Interviewer: A methionine sits among acidic side chains at this site on acyl carrier protein from flowering plants (Mesangiospermae).

The target is: MSSTFASSPLPMTLQCTSSMRNKSTTLYLHNNLSAKAQPETLEVVQEIIAKQLSLEQSAVIPQTKFSDLGADSLDTVEIMMALEEKFGVSIGEGGAEGISTVQDAADLIEKVKASSAS

The starting minibinder is: SWERRAERRFLREVRRLERRIDRWERRVERRLRRKARRNPGEAPALRARFEAIVARARDFFRRVYRNPGSPGAREEFRDLRAQFRDVLREIYQ

Predicted starting complex, target first:
Amino acid sequence: MSSTFASSPLPMTLQCTSSMRNKSTTLYLHNNLSAKAQPETLEVVQEIIAKQLSLEQSAVIPQTKFSDLGADSLDTVEIMMALEEKFGVSIGEGGAEGISTVQDAADLIEKVKASSAS
Amino acid sequence: SWERRAERRFLREVRRLERRIDRWERRVERRLRRKARRNPGEAPALRARFEAIVARARDFFRRVYRNPGSPGAREEFRDLRAQFRDVLREIYQ
């Protein structure tokens, strides 16, 4: 026998106050936050990271973690300093907390550029 | 020779830090001038702290270049790097 749970999603208000409250909304927010950097931005970020770590640019792949490139916490701080200077933005200490890959750094720079322009 | 290869690698990292300090001094000076306009009391202390770490690093370089195998050199290098990391984070926040 089918059809049981045929009650529609009419009780949207209940969803806002209970176990389902924020999960669907969070999904949309996550998609917006994962917007990717422009190719030009990514290219410049890769160049700066390679220069700072004395690596060949071909070794700095967007998905690579800074730790896998041999960067420690001091190297990461210096990379962020160089990126701020290059792009004329202010990242701040808190803005770099979630950065682990080269792509993450490029995405952050693009996000901060957009926010500064507004 | 195994130990000599590791020592050469260590010395390359020491020389790399020495070269990086010159770049940091210029960047830090610009940043501290901006910070002094907003928070006049913090900038002198941060400048003094950064300069003290630089002076300690310069003394360390002289000692290590004279005796690369000195005991505790790698630990002191790691501590210096951590001190630079901490002060640079604070200057740039």
């Amino acid at each position: 026998m089918s059809s049981t749970f045929a009650s529609s999603p009419l009780p949207m208000t209940l969803q806002c106050t209970s176990s389902m409250r924020n999960k669907s909304t969070t999904l949309y927010l996550h998609n917006n936050l994962s917007a990717k950097a422009q190719p030009e931005t990514l290219e410049v970020v890769q160049e700066i990271i390679a220069k700072q770590l004395s690596l060949e640019q071909s070794a700095v792949i967007p998905q690579t973690k800074f730790s896998d490139l041999g960067a420690d916490s001091l190297d990461t701080v210096e990379i962020m300093m160089a990126l701020e200077e290059k792009f004329g933005v202010s990242i701040g200490e808190g803005g770099a907390e979630g950065i682990s890959t080269v792509q993450d750094a490029a995405d952050l720079i693009e996000k901060v550029k957009a926010s500064s322009a507004s | 020779s195994w130990e000599r290869r590791a020592e050469r690698r260590f010395l390359r990292e020491v020389r790399r830090l020495e070269r990086r300090i010159d770049r940091w001094e210029r960047r830090v000076e610009r940043r501290l001038r901006r910070k002094a306009r907003r928070n006049p009391g913090e900038a002198p202390a941060l400048r003094a702290r950064f300069e003290a770490i630089v002076a300690r690093a310069r003394d360390f370089f002289r000692r290590v270049y004279r005796n690369p195998g000195s005991p505790g050199a790698r630990e002191e290098f790691r501590d210096l790097r951590a001190q630079f990391r901490d002060v640079l984070r604070e200057i740039y926040q």

How are mutants judged?

Designer: Against the reference, the best design so far, whose sequence changes only when a mutant beats it. All structures and binding effects here are computed, not measured.

Interviewer: Is it correct that the binder with valine in place of both Arg16 and Arg20 outperforms the reference?

Designer: Incorrect; it is predicted to underperform badly. In the reference, both first-helix arginines form salt bridges with target Asp75, and Arg20 also reaches Glu78. Short, uncharged valines can do neither, which may explain why no reliable pose emerges.

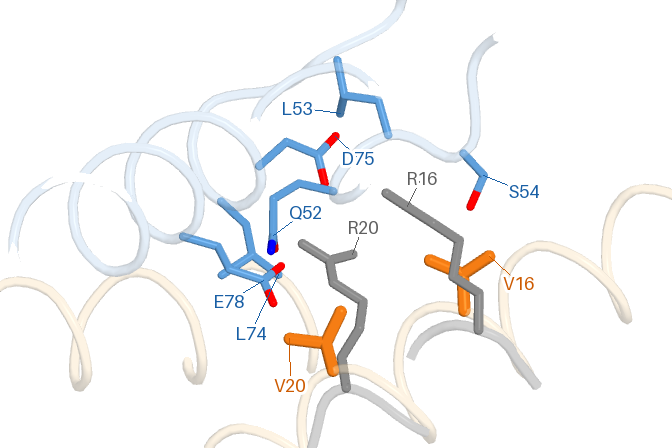
Valine in place of Arg16 and Arg20, overlaid on the reference pose near target Gln52, Asp75 and Glu78, with old side chains gray, new ones orange and target residues blue. These views use one predicted model apiece and draw its polar contacts as dashes; the text follows the consensus of the predictions, so the two can differ.

Interviewer: Aspartate in place of Leu17 and tyrosine in place of Phe84: stronger or weaker?

Designer: Far weaker in the prediction, with no settled placement. Leu17 has no lasting target contact and Phe84 only grazes target Leu74, so the contacts don't explain it.

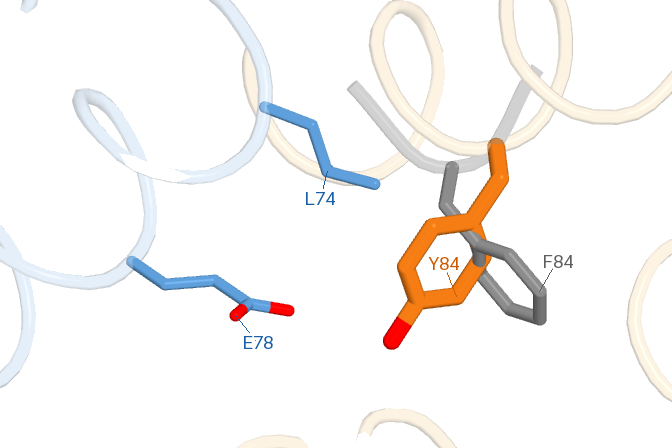
Tyrosine in place of Phe84, near target Leu74 and Glu78.

Interviewer: What are glutamine in place of Arg30 and tyrosine in place of Arg81 likely to do to binding?

Designer: Likely diminish it, by the prediction. Glutamine merely brushes target Glu85, where arginine forms a salt bridge. Tyrosine, on the third helix, keeps the packing against target Leu74 but trades bridges to Asp72 and Asp75 for a hydrogen bond and packing with Asp72.

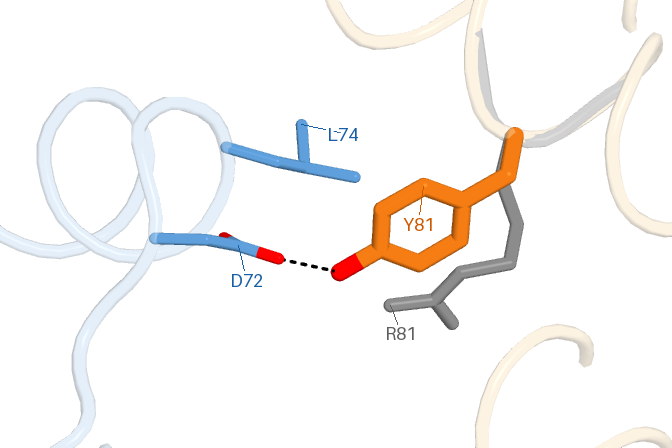
Tyrosine in place of Arg81, near target Asp72 and Leu74, with the reference overlaid on the new pose.

Interviewer: Is the mutant with phenylalanine in place of Arg20 and valine in place of Tyr92 a stronger binder?

Designer: No, it's predicted to be much weaker, with no dependable pose. Phenylalanine lacks the charge to pair with target Asp75 and Glu78, and valine may be too short to reach target Met81 as tyrosine does.

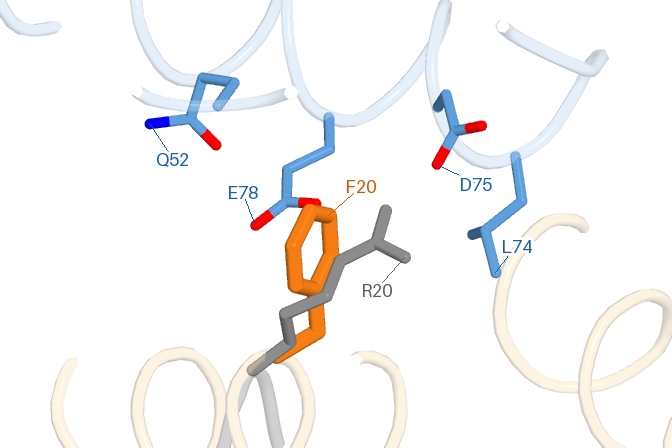
Phenylalanine in place of Arg20, overlaid on the reference pose near target Asp75 and Glu78.

Interviewer: Is it correct that glutamine in place of Arg85, with phenylalanine in place of Tyr92, beats the reference?

Designer: Incorrect; predicted binding falls sharply and the pose is uncertain. In the reference, Arg85 hydrogen-bonds to target Ser73 and lies against Leu74, while Tyr92 rests on target Met81. Either edit could be responsible.

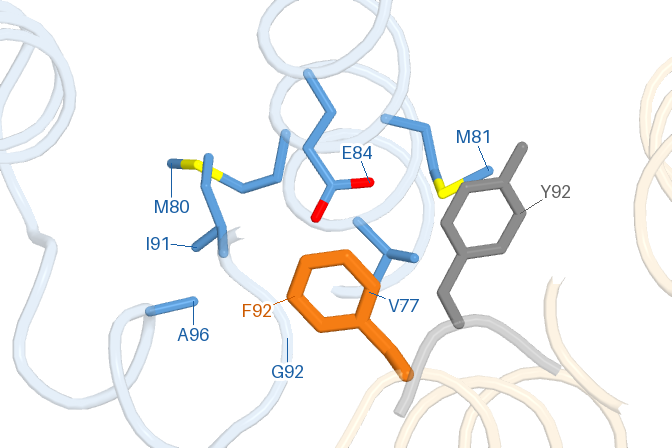
Phenylalanine in place of Tyr92, near target Val77, Met81 and Glu84.

Interviewer: Pick the word for glutamate in place of Arg23 and asparagine in place of Tyr92: stronger or weaker?

Designer: Stronger, as predicted, so this becomes the reference. Asparagine keeps the contact with target Met81 and adds a hydrogen bond to Glu84, while binder Arg31 also engages that methionine. Those gains may outweigh the costs: glutamate turns a salt bridge with target Glu78 into a meeting of like charges, and binder Arg20 loses target Asp75.

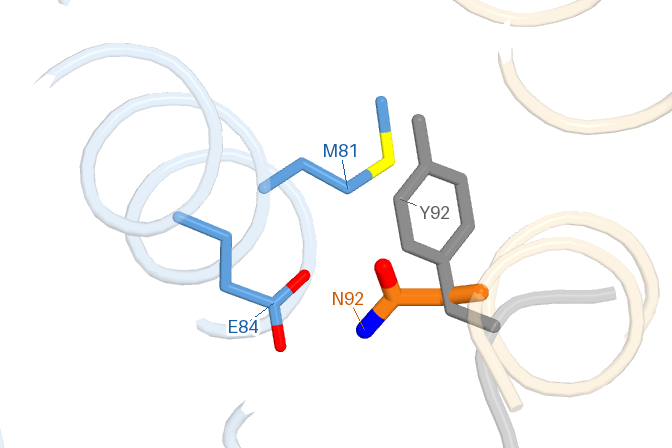
Asparagine in place of Tyr92, near target Met81 and Glu84.

Interviewer: What should valine in place of Arg20 and tyrosine in place of Phe84 do to binding?

Designer: Likely diminish it greatly; the modelled binder finds no clear seat. Valine cannot reproduce arginine's hydrogen bonds to target Gln52 or its bridge to Glu78, and tyrosine adds a polar hydroxyl to a ring that now lies against target Leu74.

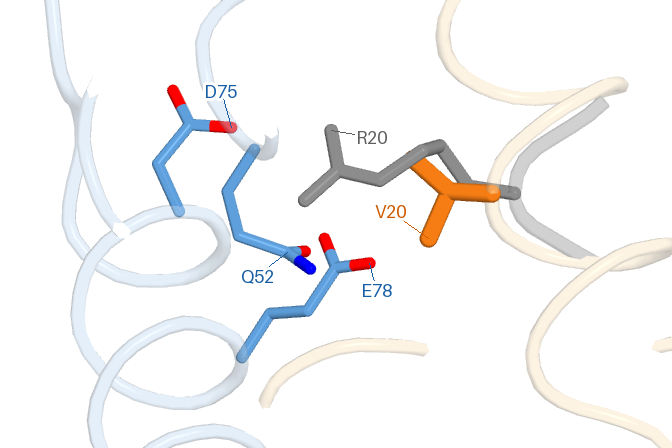
Valine in place of Arg20, overlaid on the reference pose near target Gln52 and Glu78.

Interviewer: Does leucine in place of both Arg16 and Phe84 make a stronger binder?

Designer: No, a weaker one, as computed. Leu16 touches target Ser54 instead of bridging to Asp75, while Leu84 still meets target Leu74. The missing charge pair is a plausible cause.

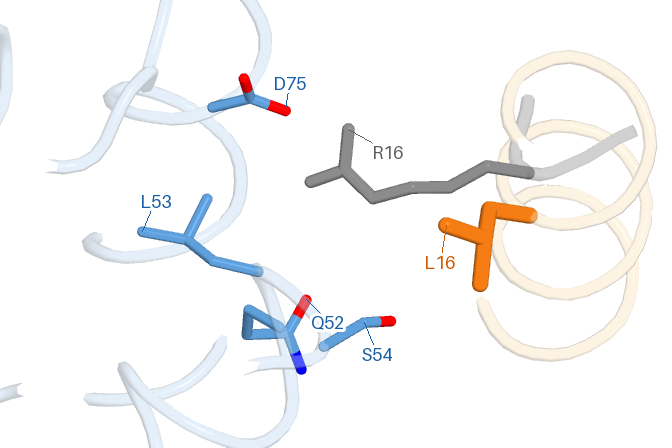
Leucine in place of Arg16, near target Ser54 and Asp75.

Interviewer: Is it correct that glutamine in place of Arg16, with phenylalanine in place of Arg81, outperforms the reference?

Designer: Incorrect; it is expected to bind far worse, and its placement is unresolved. Both arginines pair with target Asp75, and Arg81 with Asp72 too. Neutral replacements forfeit those salt bridges.

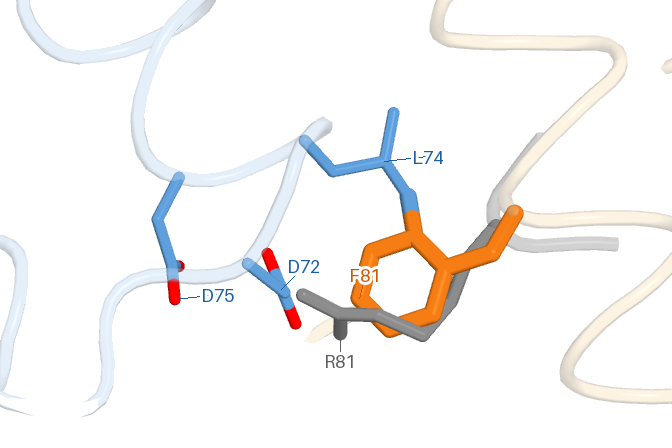
Phenylalanine in place of Arg81, near target Asp72, Leu74 and Asp75.

Interviewer: Leucine in place of Arg16 and asparagine in place of Arg81: stronger or weaker?

Designer: Much weaker by prediction, without a trustworthy pose. The same charges facing target Asp72 and Asp75 disappear. The earlier Leu16 mutant keeps a pose, which hints that losing binder Arg81 adds to the damage.

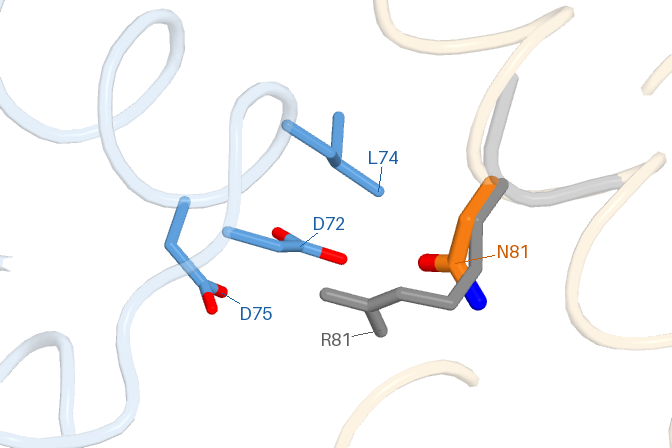
Asparagine in place of Arg81, overlaid on the reference pose near target Asp72 and Asp75.

Interviewer: What's the likely effect of leucine in place of Arg20 and serine in place of Asn92?

Designer: A large drop in predicted binding, with no definite pose. Leucine offers nothing polar to target Gln52 or Glu78, and serine may fall short of target Met81 and Glu84, which asparagine reaches.

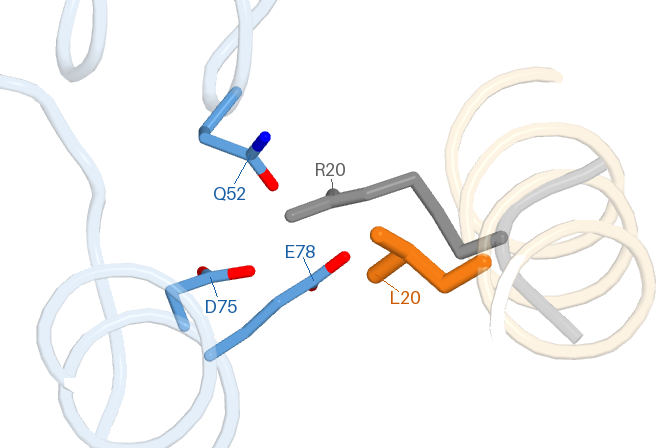
Leucine in place of Arg20, overlaid on the reference pose near target Gln52 and Glu78.

Interviewer: Is the mutant with valine in place of Leu88 and aspartate in place of Asn92 stronger?

Designer: No, it's computed to be far weaker and cannot be placed reliably. Both original residues rest against target Met81. Valine has less reach, and aspartate would probably repel target Glu84, asparagine's hydrogen-bond partner.

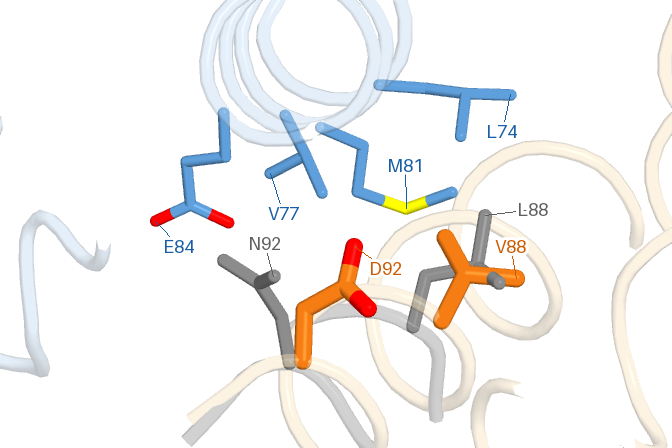
Valine in place of Leu88 and aspartate in place of Asn92, overlaid on the reference pose near target Met81 and Glu84.

Interviewer: Is it correct that glycine in place of Arg31, with leucine in place of Arg81, beats the reference?

Designer: Incorrect; it falls far behind in the prediction, with no convincing pose. The edits remove charges paired with both ends of the site: Arg31 with target Glu84 and Glu85, Arg81 with target Asp72 and Asp75. Glycine may also loosen the helix.

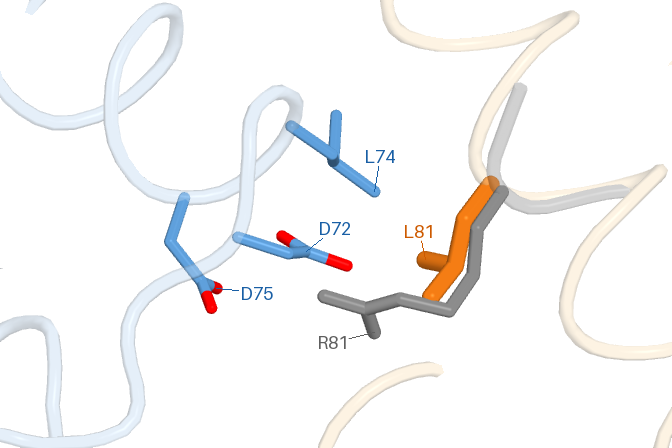
Leucine in place of Arg81, overlaid on the reference pose near target Asp72 and Asp75.

Interviewer: Asparagine in place of Trp24 and aspartate in place of Glu51: stronger or weaker?

Designer: Far weaker, as modelled. Asparagine preserves the hydrogen bond to target Glu78 but loses the ring's packing against Leu74 and Glu78. Binder position 51, on the second helix, has no stable target contact either way, so tryptophan's bulk is probably what is missed.

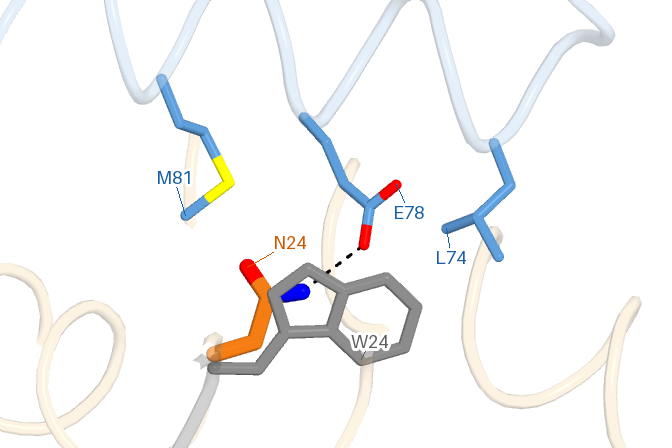
Asparagine in place of Trp24, near target Leu74, Glu78 and Met81.

Interviewer: What are lysine in place of Arg27 and isoleucine in place of Leu88 likely to do?

Designer: Diminish predicted binding severely. Arg27 lies along target Met81 and Ala82 and bridges to Glu85, whereas lysine holds none of them. Isoleucine keeps target Met81 and adds Val77 and Glu78, so I suspect the lysine, despite its matching charge.

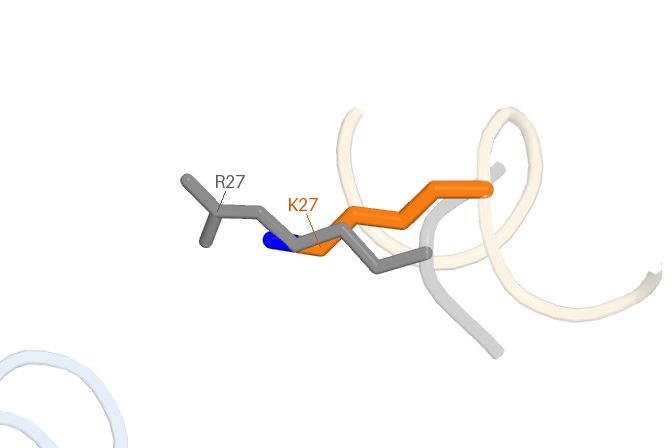
Lysine in place of Arg27, with the reference overlaid on the new pose and no target residue near enough to draw.

Interviewer: Do lysine in place of Arg16 and serine in place of Glu23 make a stronger binder?

Designer: No, a much weaker one by prediction. The local contacts don't explain it: lysine still pairs with target Asp75, and serine removes the like charge beside Glu78. Elsewhere, binder Trp24 shifts from target Leu74 to Met81, and binder Arg27 loses target Ala82.

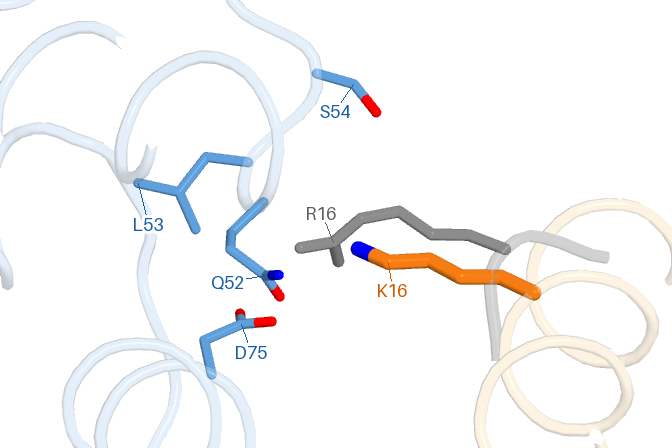
Lysine in place of Arg16, near target Gln52 and Asp75.

Interviewer: Is it correct that leucine in place of Arg30, with methionine in place of Arg89, outperforms the reference?

Designer: Incorrect; it is predicted to underperform. Methionine touches target Val77 as arginine does, but leucine gives up the bridge to target Glu85. Both mutants lacking Arg30 fare worse, suggesting that this pairing helps.

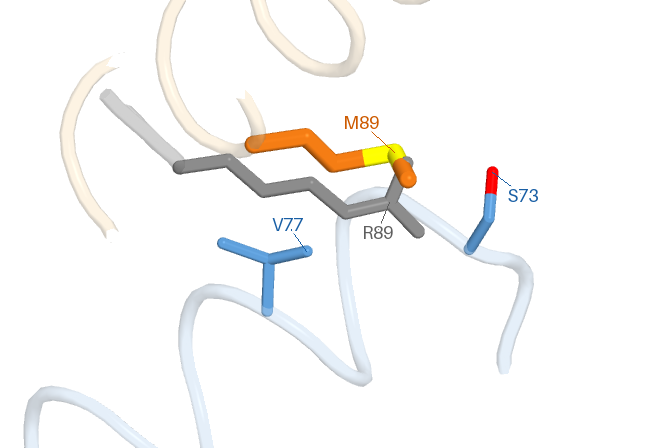
Methionine in place of Arg89, near target Ser73 and Val77.

Interviewer: Phenylalanine in place of Arg31 and lysine in place of Arg81: stronger or weaker?

Designer: Stronger in the prediction, and both edits join the reference. Phenylalanine gives up salt bridges to target Glu84 and Glu85 and lays its ring against Met81 and Glu85; aromatic rings often suit methionine. Lysine keeps target Asp72 and Leu74 but loses Asp75, which binder Arg20 regains. Neither edit can take sole credit.

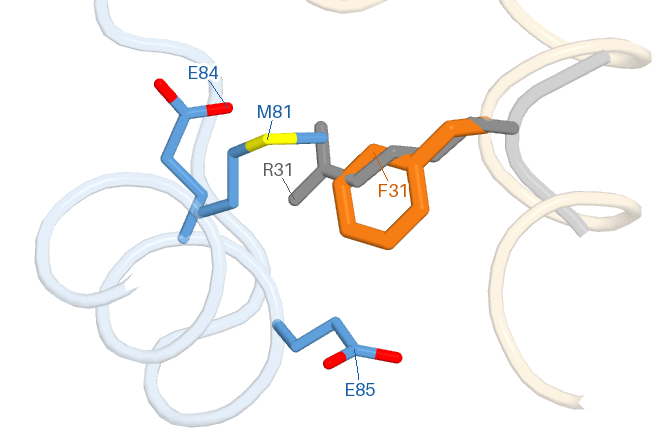
Phenylalanine in place of Arg31, near target Met81, Glu84 and Glu85.

Interviewer: What are arginine in place of Phe31 and threonine in place of Arg38 likely to do?

Designer: Likely diminish binding, as computed. Arginine restores the bridges to target Glu84 and Glu85, and threonine loses only a glancing contact with target Ser90. That suggests the ring suits position 31 better, although the second edit leaves some doubt.

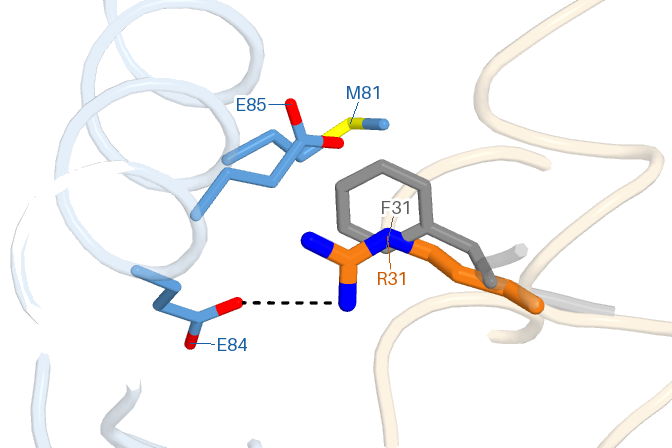
Arginine in place of Phe31, near target Met81, Glu84 and Glu85.

Interviewer: Which design comes out best?

Designer: The one carrying Glu23, Phe31, Lys81 and Asn92. It has a confidently modelled interface and is predicted to bind far better than the start.

Its sequence is: SWERRAERRFLREVRRLERRIDEWERRVERFLRRKARRNPGEAPALRARFEAIVARARDFFRRVYRNPGSPGAREEFRDLKAQFRDVLREINQ

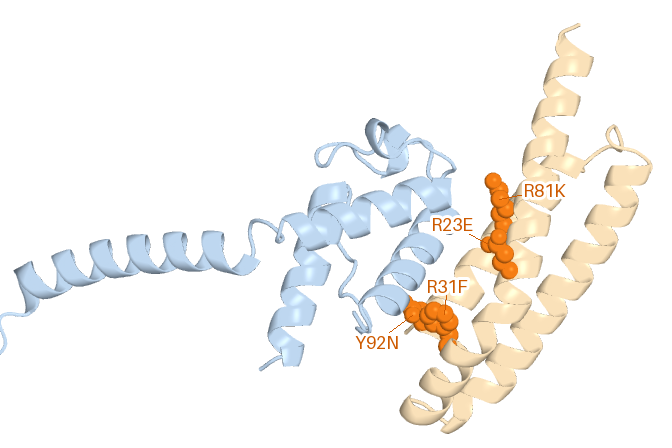
The final complex, with the target pale blue, the binder pale orange and side chains that differ from the start as orange spheres.

Interviewer: So what does this target want from a binder?

Designer: The predictions favor positive charges matched to its acids. Binder Arg16 and Arg20 meet target Asp75, with Arg20 also reaching Glu78. Binder Arg27 and Arg30 meet target Glu85, binder Arg34 meets target Glu84, and binder Lys81 meets target Asp72.

They also favor bulky nonpolar side chains between those charges: binder Trp24, Phe31 and Leu88 around target Met81, and binder Phe84 against target Leu74. At the edges they favor hydrogen-bond donors, with binder Arg85 facing target Ser73 and binder Asn92 facing target Glu84.

They disfavor neutral replacements at binder positions 16, 20, 30 and 81, a small residue at 24, or an acid at 92, and lysine is no automatic substitute for arginine. Because the edits come in pairs, each preference for a single position remains an inference.